# Fitting a minibinder to a DinB-like protein

How can a small protein settle onto a surface where aromatic rings lie among both acidic and basic side chains? Covering a ring can be rewarding, but a neighbouring charge stripped of water needs a suitable partner. A 76-residue minibinder faces this problem on a DinB-like domain-containing protein from Priestia koreensis. Structures and outcomes alike come from computer prediction, with nothing measured in a lab.

Target sequence: MYQRPKESEYSPFYHTYVKHVPEGDIVPLLKDQLQHTIKLVKNLTDEQAHFRYREDKWSIKEVIGHMIDTERIMSYRLLCIARGDQASLPGFDEQSYAKHANFNEQEIGVLIQQFEQLRQSTIYLLKSLADHVWKMEGTVSDHPITVQALAAIISGHELHHRHILIERYGLNG

Starting binder: SAADEQNPNVVRVRRLLAAGDEKGAADVLSELVASQELSDAQIAAVLKDLSNERAERFLRKAGIYNPRMKKILAAR

The predicted pose of the binder on its target:
């Protein structure tokens, strides 16, 4: 079953995210977490959802879209490793992804729907895993990483950006 | 650019590299990249005194060598 990953189970890069993850079962956490994140943005007008706290920073839409993109990527990596795929999995260029995604052209409500559907897919994948699978190890960006570390990273990455939305973008949490 | 080289985050990482504290530099750079605090130009400024080979090795040990970093190194 899921256990909070030790720091040796992921690249130091991901500690910025994993440090936010509370103790406890990951599936209930992921269910509750998304509802709090959606609450920050569900009532924004389209104009408000385009807000950037600096010209060189993402809009609120781009932050939400980035969380969606990241969960898609992390879930794919998690799937590969959980299935015993030994392929070395690449990193991705999040700036390029946000640029090509045109998140600003999507309605905030549609982004929320994507996020909700994606989270449900992630939850069912995680619930399907046998107990021994959670500690299985693969390679991402030339660094060892476990299935449970990837699950924690999905949670922590969202928590990280939720804190940014509250502190830097001024949203009510 | 000169503005990028004077950015406090760039200066902080470059100081650690200049002091030979490669692990400290990697830890700080990783956090800054994970938090989206640095532009591509600012990352290039951090790495400017390293050869492409040394920069790639540093980024790999830091766990952040990815397509974005490949593009930054290729552009210099």
């Amino acid at each position: 079953m899921y256990q909070r990953p030790k720091e040796s189970e992921y690249s130091p890069f991901y500690h910025t995210y994993v440090k936010h993850v509370p103790e406890g079962d990951i599936v209930p956490l992921l269910k509750d977490q998304l509802q709090h994140t959606i609450k920050l943005v569900k009532n924004l007008t389209d104009e408000q959802a385009h807000f950037r706290y600096r010209e060189d920073k993402w809009s609120i839409k781009e932050v939400i879209g980035h969380m969606i993109d990241t969960e898609r990527i992390m879930s794919y990596r998690l799937l590969c490793i959980a299935r015993g795929d030994q392929a070395s999995l690449p990193g991705f260029d999040e700036q390029s992804y946000a640029k090509h995604a045109n998140f600003n052209e999507q309605e905030i409500g549609v982004l929320i729907q994507q996020f909700e559907q994606l989270r449900q897919s992630t939850i069912y994948l995680l619930k399907s895993l046998a107990d021994h699978v959670w500690k299985m190890e693969g390679t991402v960006s030339d660094h060892p990483i476990t299935v449970q570390a990837l699950a924690a990273i999905i949670s922590g990455h969202e928590l990280h950006h939720r804190h940014i939305l509250i502190e830097r973008y001024g949203l009510n949490g | 650019s000169a503005a990028d080289e004077q950015n406090p985050n760039v200066v902080r990482v470059r100081r650690l590299l200049a002091a030979g504290d490669e692990k400290g530099a990697a830890d700080v750079l990783s956090e800054l990249v994970a938090s989206q605090e640095l532009s591509d130009a600012q990352i290039a400024a951090v790495l400017k005194d390293l050869s492409n080979e040394r920069a790639e090795r540093f980024l790999r040990k830091a766990g952040i060598y990815n397509p974005r970093m490949k593009k930054i190194l290729a552009a210099r």

Every edit is to the binder. Each variant is made from, and compared with, the best design so far, called the template.

## 1. S35D

Q: Binder Ser35, in helix 3, only grazes target Thr16 and His160. Would the S35D variant be predicted to bind less well than the template?

A: No, it is predicted to bind better. Asp35 hydrogen bonds to target His160 and lies against Arg168 in a salt bridge, a charge pairing that probably drives the gain. Nearby contacts rearrange, with binder Gln36 and Glu37 gaining hydrogen bonds to target Gln95 and Tyr53, respectively. S35D joins the template.

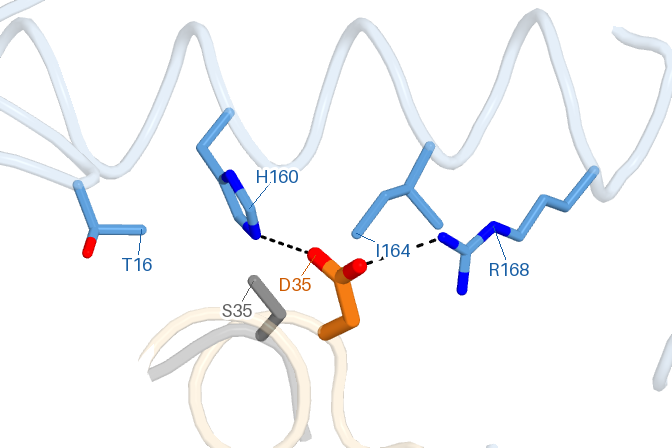
S35D beside target Thr16, His160, Ile164 and Arg168, with the old side chain gray, the new one orange and target residues blue. In every panel, a dashed line is a polar contact in that particular model; the text goes by what most predictions agree on, which may be fewer bonds.

## 2. A34E and I64L

Q: Binder Ala34, in helix 3, nestles against target Phe13, Thr16 and Tyr17, while binder Ile64 meets Phe13 from a loop. Do A34E and I64L improve predicted affinity?

A: No, it is far poorer, and the binder cannot be placed reliably. Glutamate may be too large and charged for alanine's niche, but the two edits cannot be judged separately.

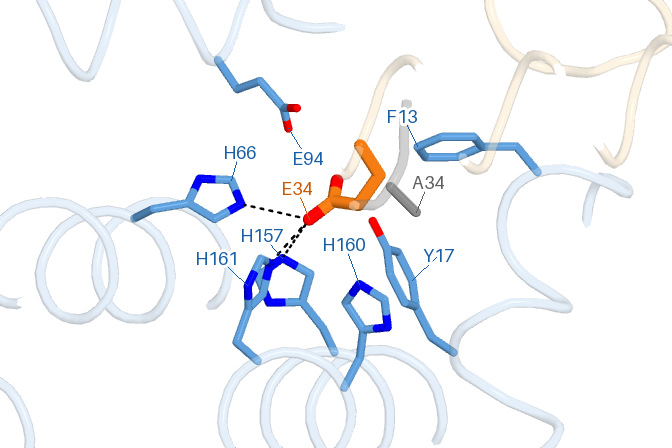
A34E among target residues including Phe13, Tyr17, Glu94 and His160.

## 3. E37Y

Q: Binder loop residue Glu37 forms salt bridges with target Arg54, Lys57 and Arg168, and hydrogen bonds to Tyr53. If E37Y were the only change, would predicted binding remain the same?

A: No, it would fall sharply. No dependable bound structure emerges, presumably because a neutral ring cannot replace a carboxylate among these positive charges.

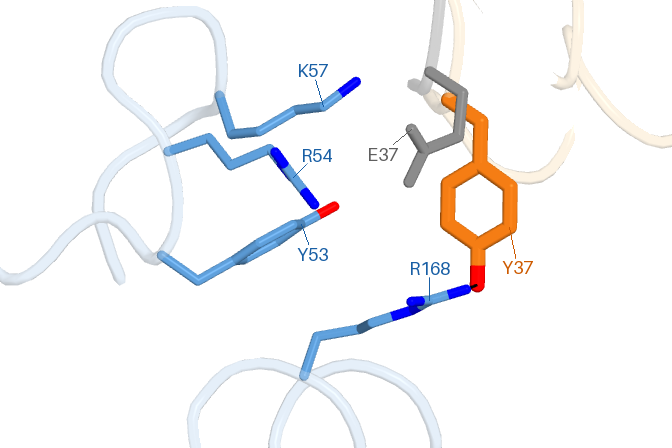
E37Y with target Tyr53, Arg54, Lys57 and Arg168.

## 4. V33I

Q: Binder Val33, in helix 3, hardly reaches target Phe13 and Glu94. Would the V33I variant be expected to bind less well?

A: No, the prediction is better binding. Ile33 rests against target Phe13, and its extra carbon probably closes a small hydrophobic gap beside the ring. V33I is carried forward.

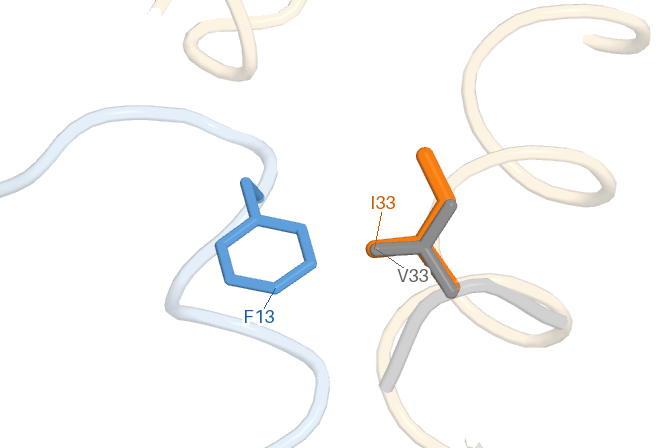
V33I beside target Phe13.

## 5. G63R

Q: Gly63, in a binder loop, brushes target Ser11 and Phe13. Does G63R give better computed affinity than the template has?

A: No, computed affinity is much poorer, and the binder's position becomes uncertain. The loop may need a backbone shape that glycine adopts easily, or it may lack room for arginine.

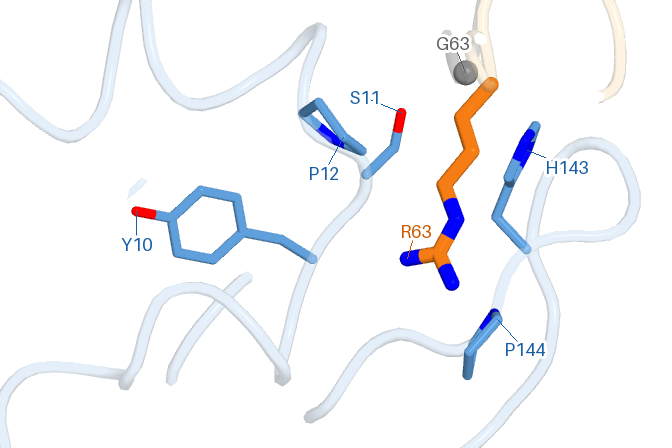
G63R near target Tyr10, Ser11, Pro12, His143 and Pro144.

## 6. N66Q

Q: Binder loop residue Asn66 makes only faint contact with target Gly91 and Phe92. With N66Q as the sole difference, would modelled binding stay the same?

A: No, it would drop steeply, leaving no trustworthy picture of the complex. Such faint contacts do not explain the loss. Perhaps asparagine helps shape the binder's own turn into helix 6.

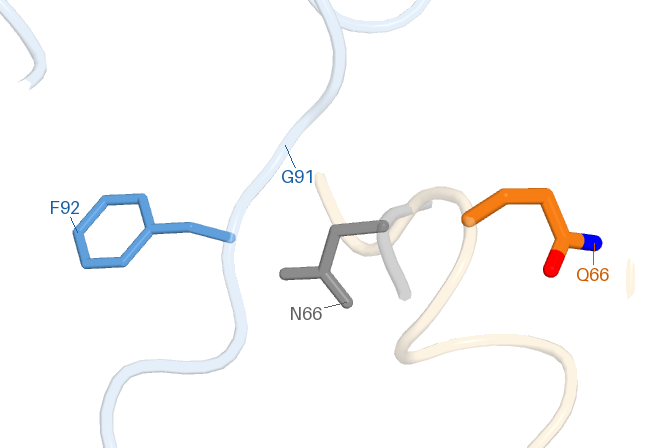
N66Q with target Gly91 and Phe92.

## 7. S30Q and A62F

Q: Binder Ser30, in helix 3, leans on target Phe13, and binder Ala62, in helix 5, shares a backbone hydrogen bond with it. Would a variant with S30Q and A62F be predicted to bind less well?

A: Yes, far less well. Gln30 still meets target Phe13, but Phe62 loses the backbone bond, and binder Ala34 and Ile64 lose their packing against the ring. Added bulk seems to disturb this cluster, though either edit could be responsible.

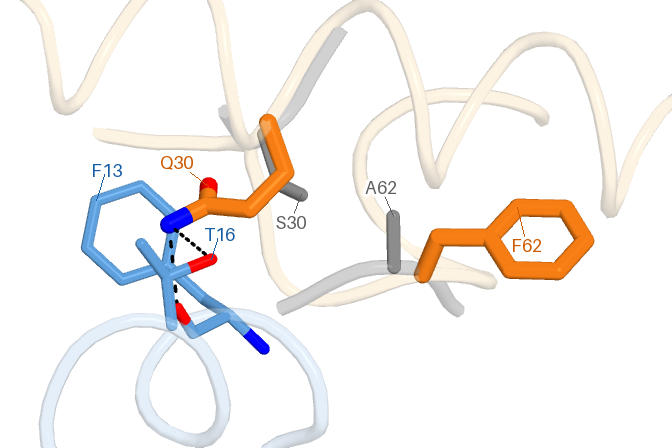
S30Q and A62F around target Phe13 and Thr16.

## 8. R60Y

Q: Binder Arg60, in helix 5, forms a salt bridge with target Asp142. Does R60Y raise the expected affinity?

A: No, it lowers it greatly, and no convincing bound arrangement appears. Tyrosine offers the aspartate no positive charge, so losing the ion pair is the likely cause.

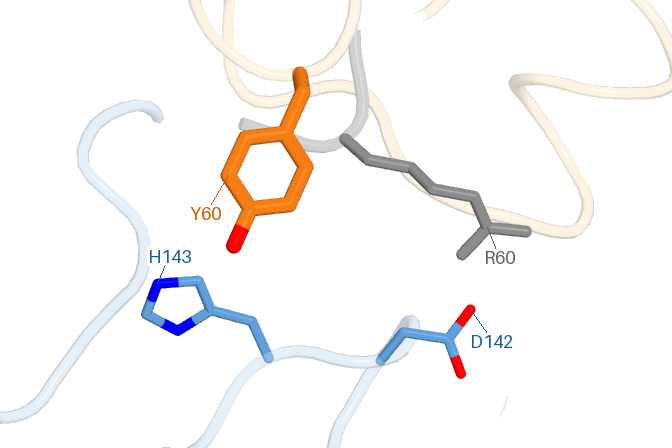
R60Y beside target Asp142 and His143.

## 9. E31D

Q: Binder Glu31, in helix 3, touches target Thr16 and pairs with Lys19. If E31D were the only difference, would predicted binding hold steady?

A: No, it would decrease. Asp31 keeps the salt bridge to target Lys19 but gives up Thr16, and binder Glu37 loses its bridge to target Arg54. Since the charge is unchanged, reach appears to matter.

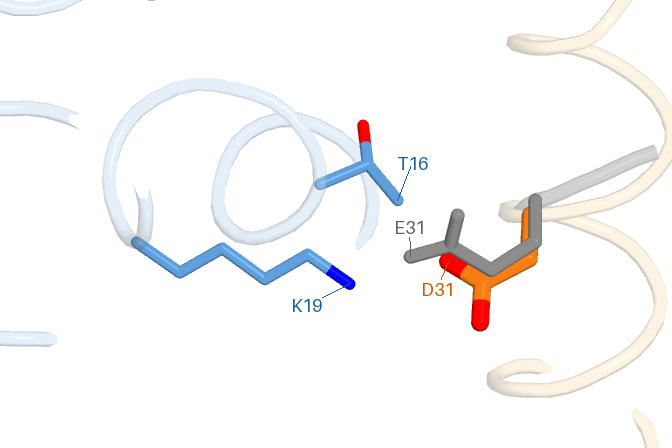
E31D with target Thr16 and Lys19.

## 10. E31D and N66T

Q: The template still has Glu31 against target Thr16 and Lys19, and Asn66 skimming target Gly91 and Phe92. Would combining E31D with N66T weaken computed binding?

A: Yes, severely, and the binder finds no reliable placement. E31D alone costs less, which suggests that N66T adds harm, possibly because branched threonine suits the turn poorly.

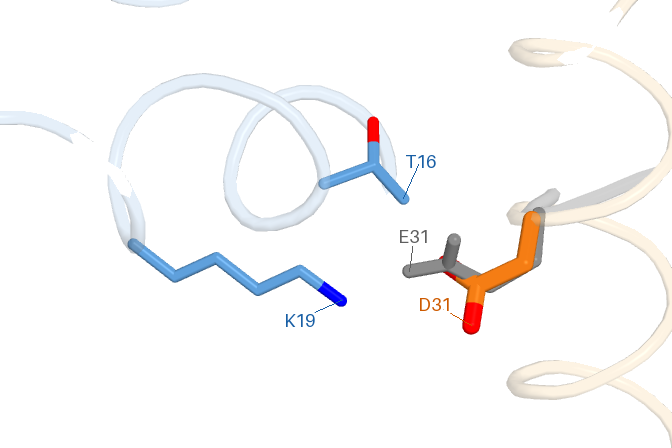
E31D in the paired variant, with target Thr16 and Lys19.

## 11. Q36E

Q: Binder loop residue Gln36 lies against target Trp58, hydrogen bonds to Glu94 and Gln95, and makes a backbone hydrogen bond with Lys57. Does Q36E bring better predicted affinity?

A: No, predicted affinity is poorer. Glu36 keeps its contacts with target Trp58 and Lys57 but loses the bonds to Glu94 and Gln95. An amide that can donate hydrogen bonds has become a negative charge, which nearby Glu94 probably repels.

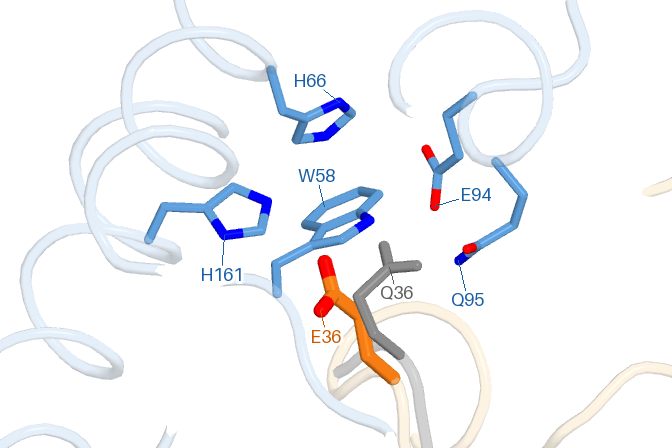
Q36E among target Trp58, His66, Glu94, Gln95 and His161.

## 12. E37G

Q: Binder Glu37 reaches from its loop to target Arg54, Lys57 and Arg168. Would E37G alone leave modelled binding unchanged?

A: No, it would decline greatly. Gly37 merely grazes target Lys57, and binder Gln36 loses its hydrogen bonds to target Glu94 and Gln95. The glutamate's salt bridges seem to steady its neighbour too.

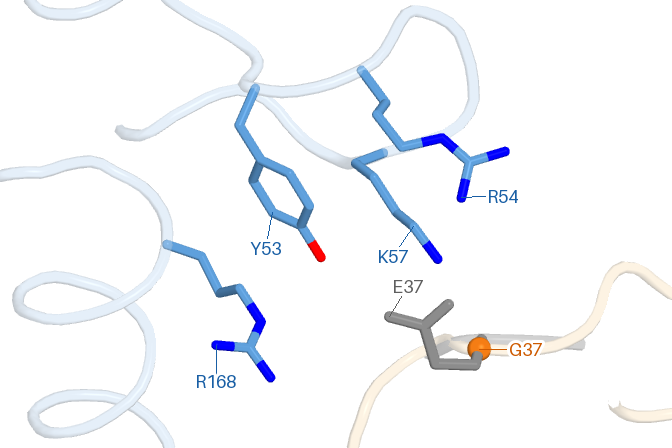
E37G near target Tyr53, Arg54, Lys57 and Arg168.

## 13. E31R and D35N

Q: In helix 3, binder Glu31 pairs with target Lys19, and binder Asp35 with target Arg168. Would a variant carrying E31R and D35N be expected to bind less well?

A: Yes, much less well, with no credible bound structure. One edit reverses a charge and the other removes one, so both ion pairs are probably lost, though each edit's share is unknown.

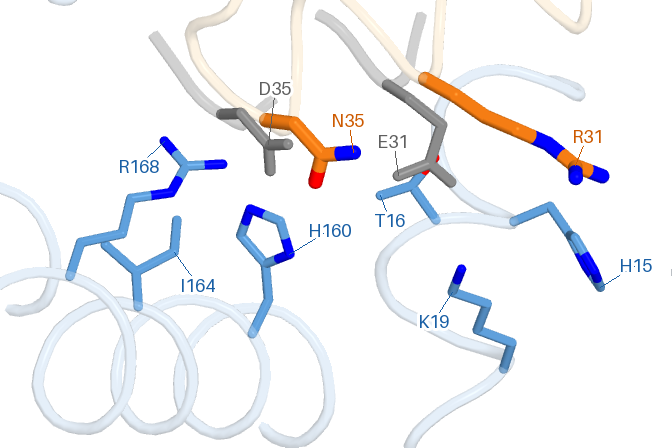
E31R and D35N with target residues including Thr16, Lys19, His160 and Arg168.

## 14. E37K

Q: Consider again binder Glu37, held by target Arg54, Lys57 and Arg168. Does E37K improve on the template's computed affinity?

A: No, computed affinity is far poorer, and the complex cannot be modelled with confidence. Lysine would bring positive charge into an already positive patch, likely turning attraction into repulsion.

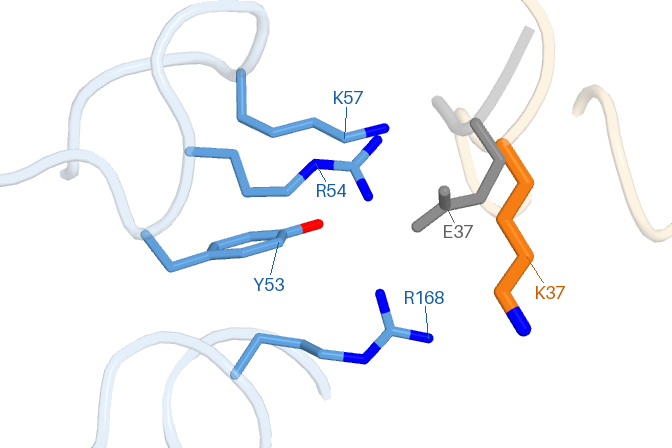
E37K among target Tyr53, Arg54, Lys57 and Arg168.

## 15. S30L and P67F

Q: Binder Ser30 touches target Phe13, while binder Pro67, in helix 6, sits against target Gly91 and Phe92. If S30L and P67F were the only differences, would predicted binding remain the same?

A: No, it would fall a long way, and where the binder sits becomes unclear. Both edits enlarge residues already in contact, so crowding is plausible at either site.

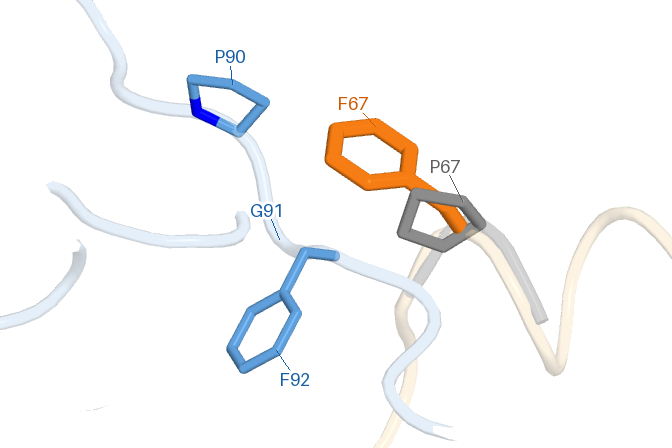
P67F near target Pro90, Gly91 and Phe92, with the variant laid onto the earlier design's pose.

## 16. E37W

Q: Binder Glu37 still bridges to target Arg54, Lys57 and Arg168. Would the E37W variant be predicted to bind less well than the template?

A: Yes, by a wide margin. Trp37 lies against target Arg168, but the salt bridges disappear, as do binder Gln36's hydrogen bonds to target Glu94 and Gln95. Aromatic surface apparently cannot make up for the missing charge.

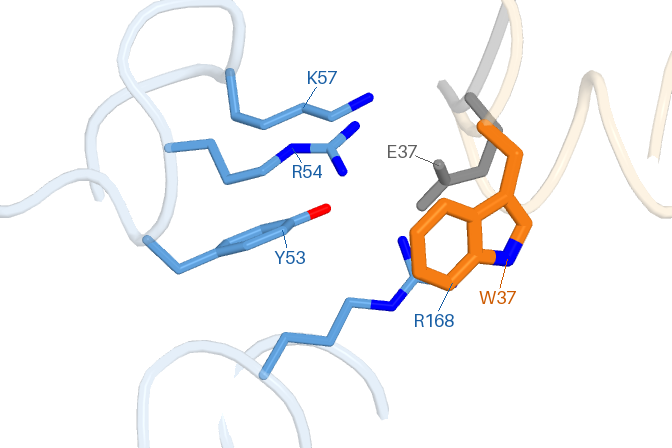
E37W beside target Tyr53, Arg54, Lys57 and Arg168.

## 17. Q36H and A62S

Q: Binder Gln36 contacts target Lys57, Trp58, Glu94 and Gln95, and binder Ala62 bonds backbone to backbone with target Phe13. Do Q36H and A62S give better predicted affinity?

A: Yes, predicted affinity improves. His36 gives up the bonds to target Lys57 and Gln95, but fits against Trp58, His66 and Glu94 and still hydrogen bonds to Glu94. Binder Ser62 keeps the backbone bond. A polar ring may suit these partly aromatic surroundings, though neither edit is tested alone. Both enter the template.

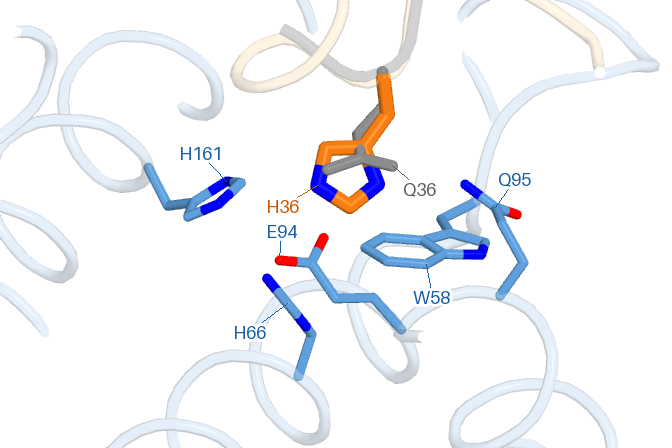
Q36H among target Trp58, His66, Glu94, Gln95 and His161.

## 18. N66E

Q: In this template, binder loop residue Asn66 just brushes target Phe92. Would expected binding stay the same with N66E alone?

A: No, it would decrease sharply. Glu66 gains a backbone hydrogen bond with target Gly91, and new bonds form elsewhere, but binder Arg60 and Ser62 lose their backbone bonds to target His143 and Phe13. Binder Asp40 also comes close to the like charge of target Asp93. An altered turn may be shifting the wider interface.

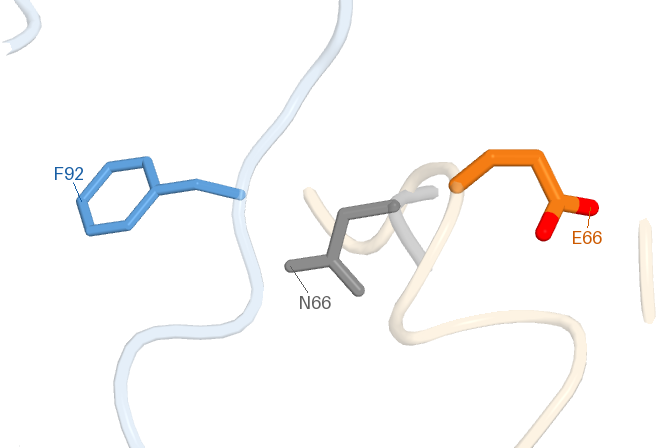
N66E beside target Phe92.

## What this target wants

The best design carries V33I, S35D, Q36H and A62S. It is predicted to bind far better than the starting binder, and its interface is modelled with confidence.

Final binder: SAADEQNPNVVRVRRLLAAGDEKGAADVLSELIADHELSDAQIAAVLKDLSNERAERFLRKSGIYNPRMKKILAAR

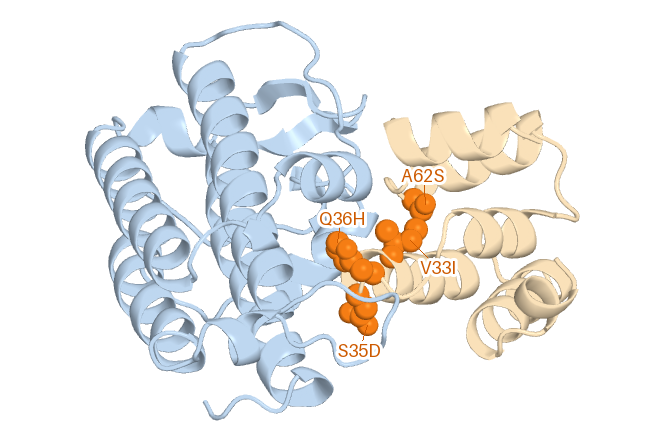
The whole final complex, with the target pale blue, the binder pale orange and side chains that differ from the start as orange spheres.

The predictions favor acidic binder residues facing the target's basic ones: Glu37 among Arg54, Lys57 and Arg168, Asp35 beside Arg168, and glutamate rather than the shorter aspartate at position 31, opposite Lys19. Elsewhere the charges run the other way, with binder Arg60 meeting target Asp142 and the untested binder Lys71 meeting target Asp93.

Around target Phe13, they favor a close fit, with isoleucine at binder position 33 and glycine at 63. Small residues at 30, 34 and 62, along with Ile64 and Pro67, also look worth keeping, although that evidence comes from paired edits. Binder position 36 appears to want a hydrogen bond donor for target Glu94 that can also lie against Trp58.

The predictions argue against removing the acid at binder position 37, adding one at 36, or crowding target Phe13. They also favor leaving binder Asn66 alone: it scarcely meets the target, yet every variant that replaces it is predicted to bind far worse.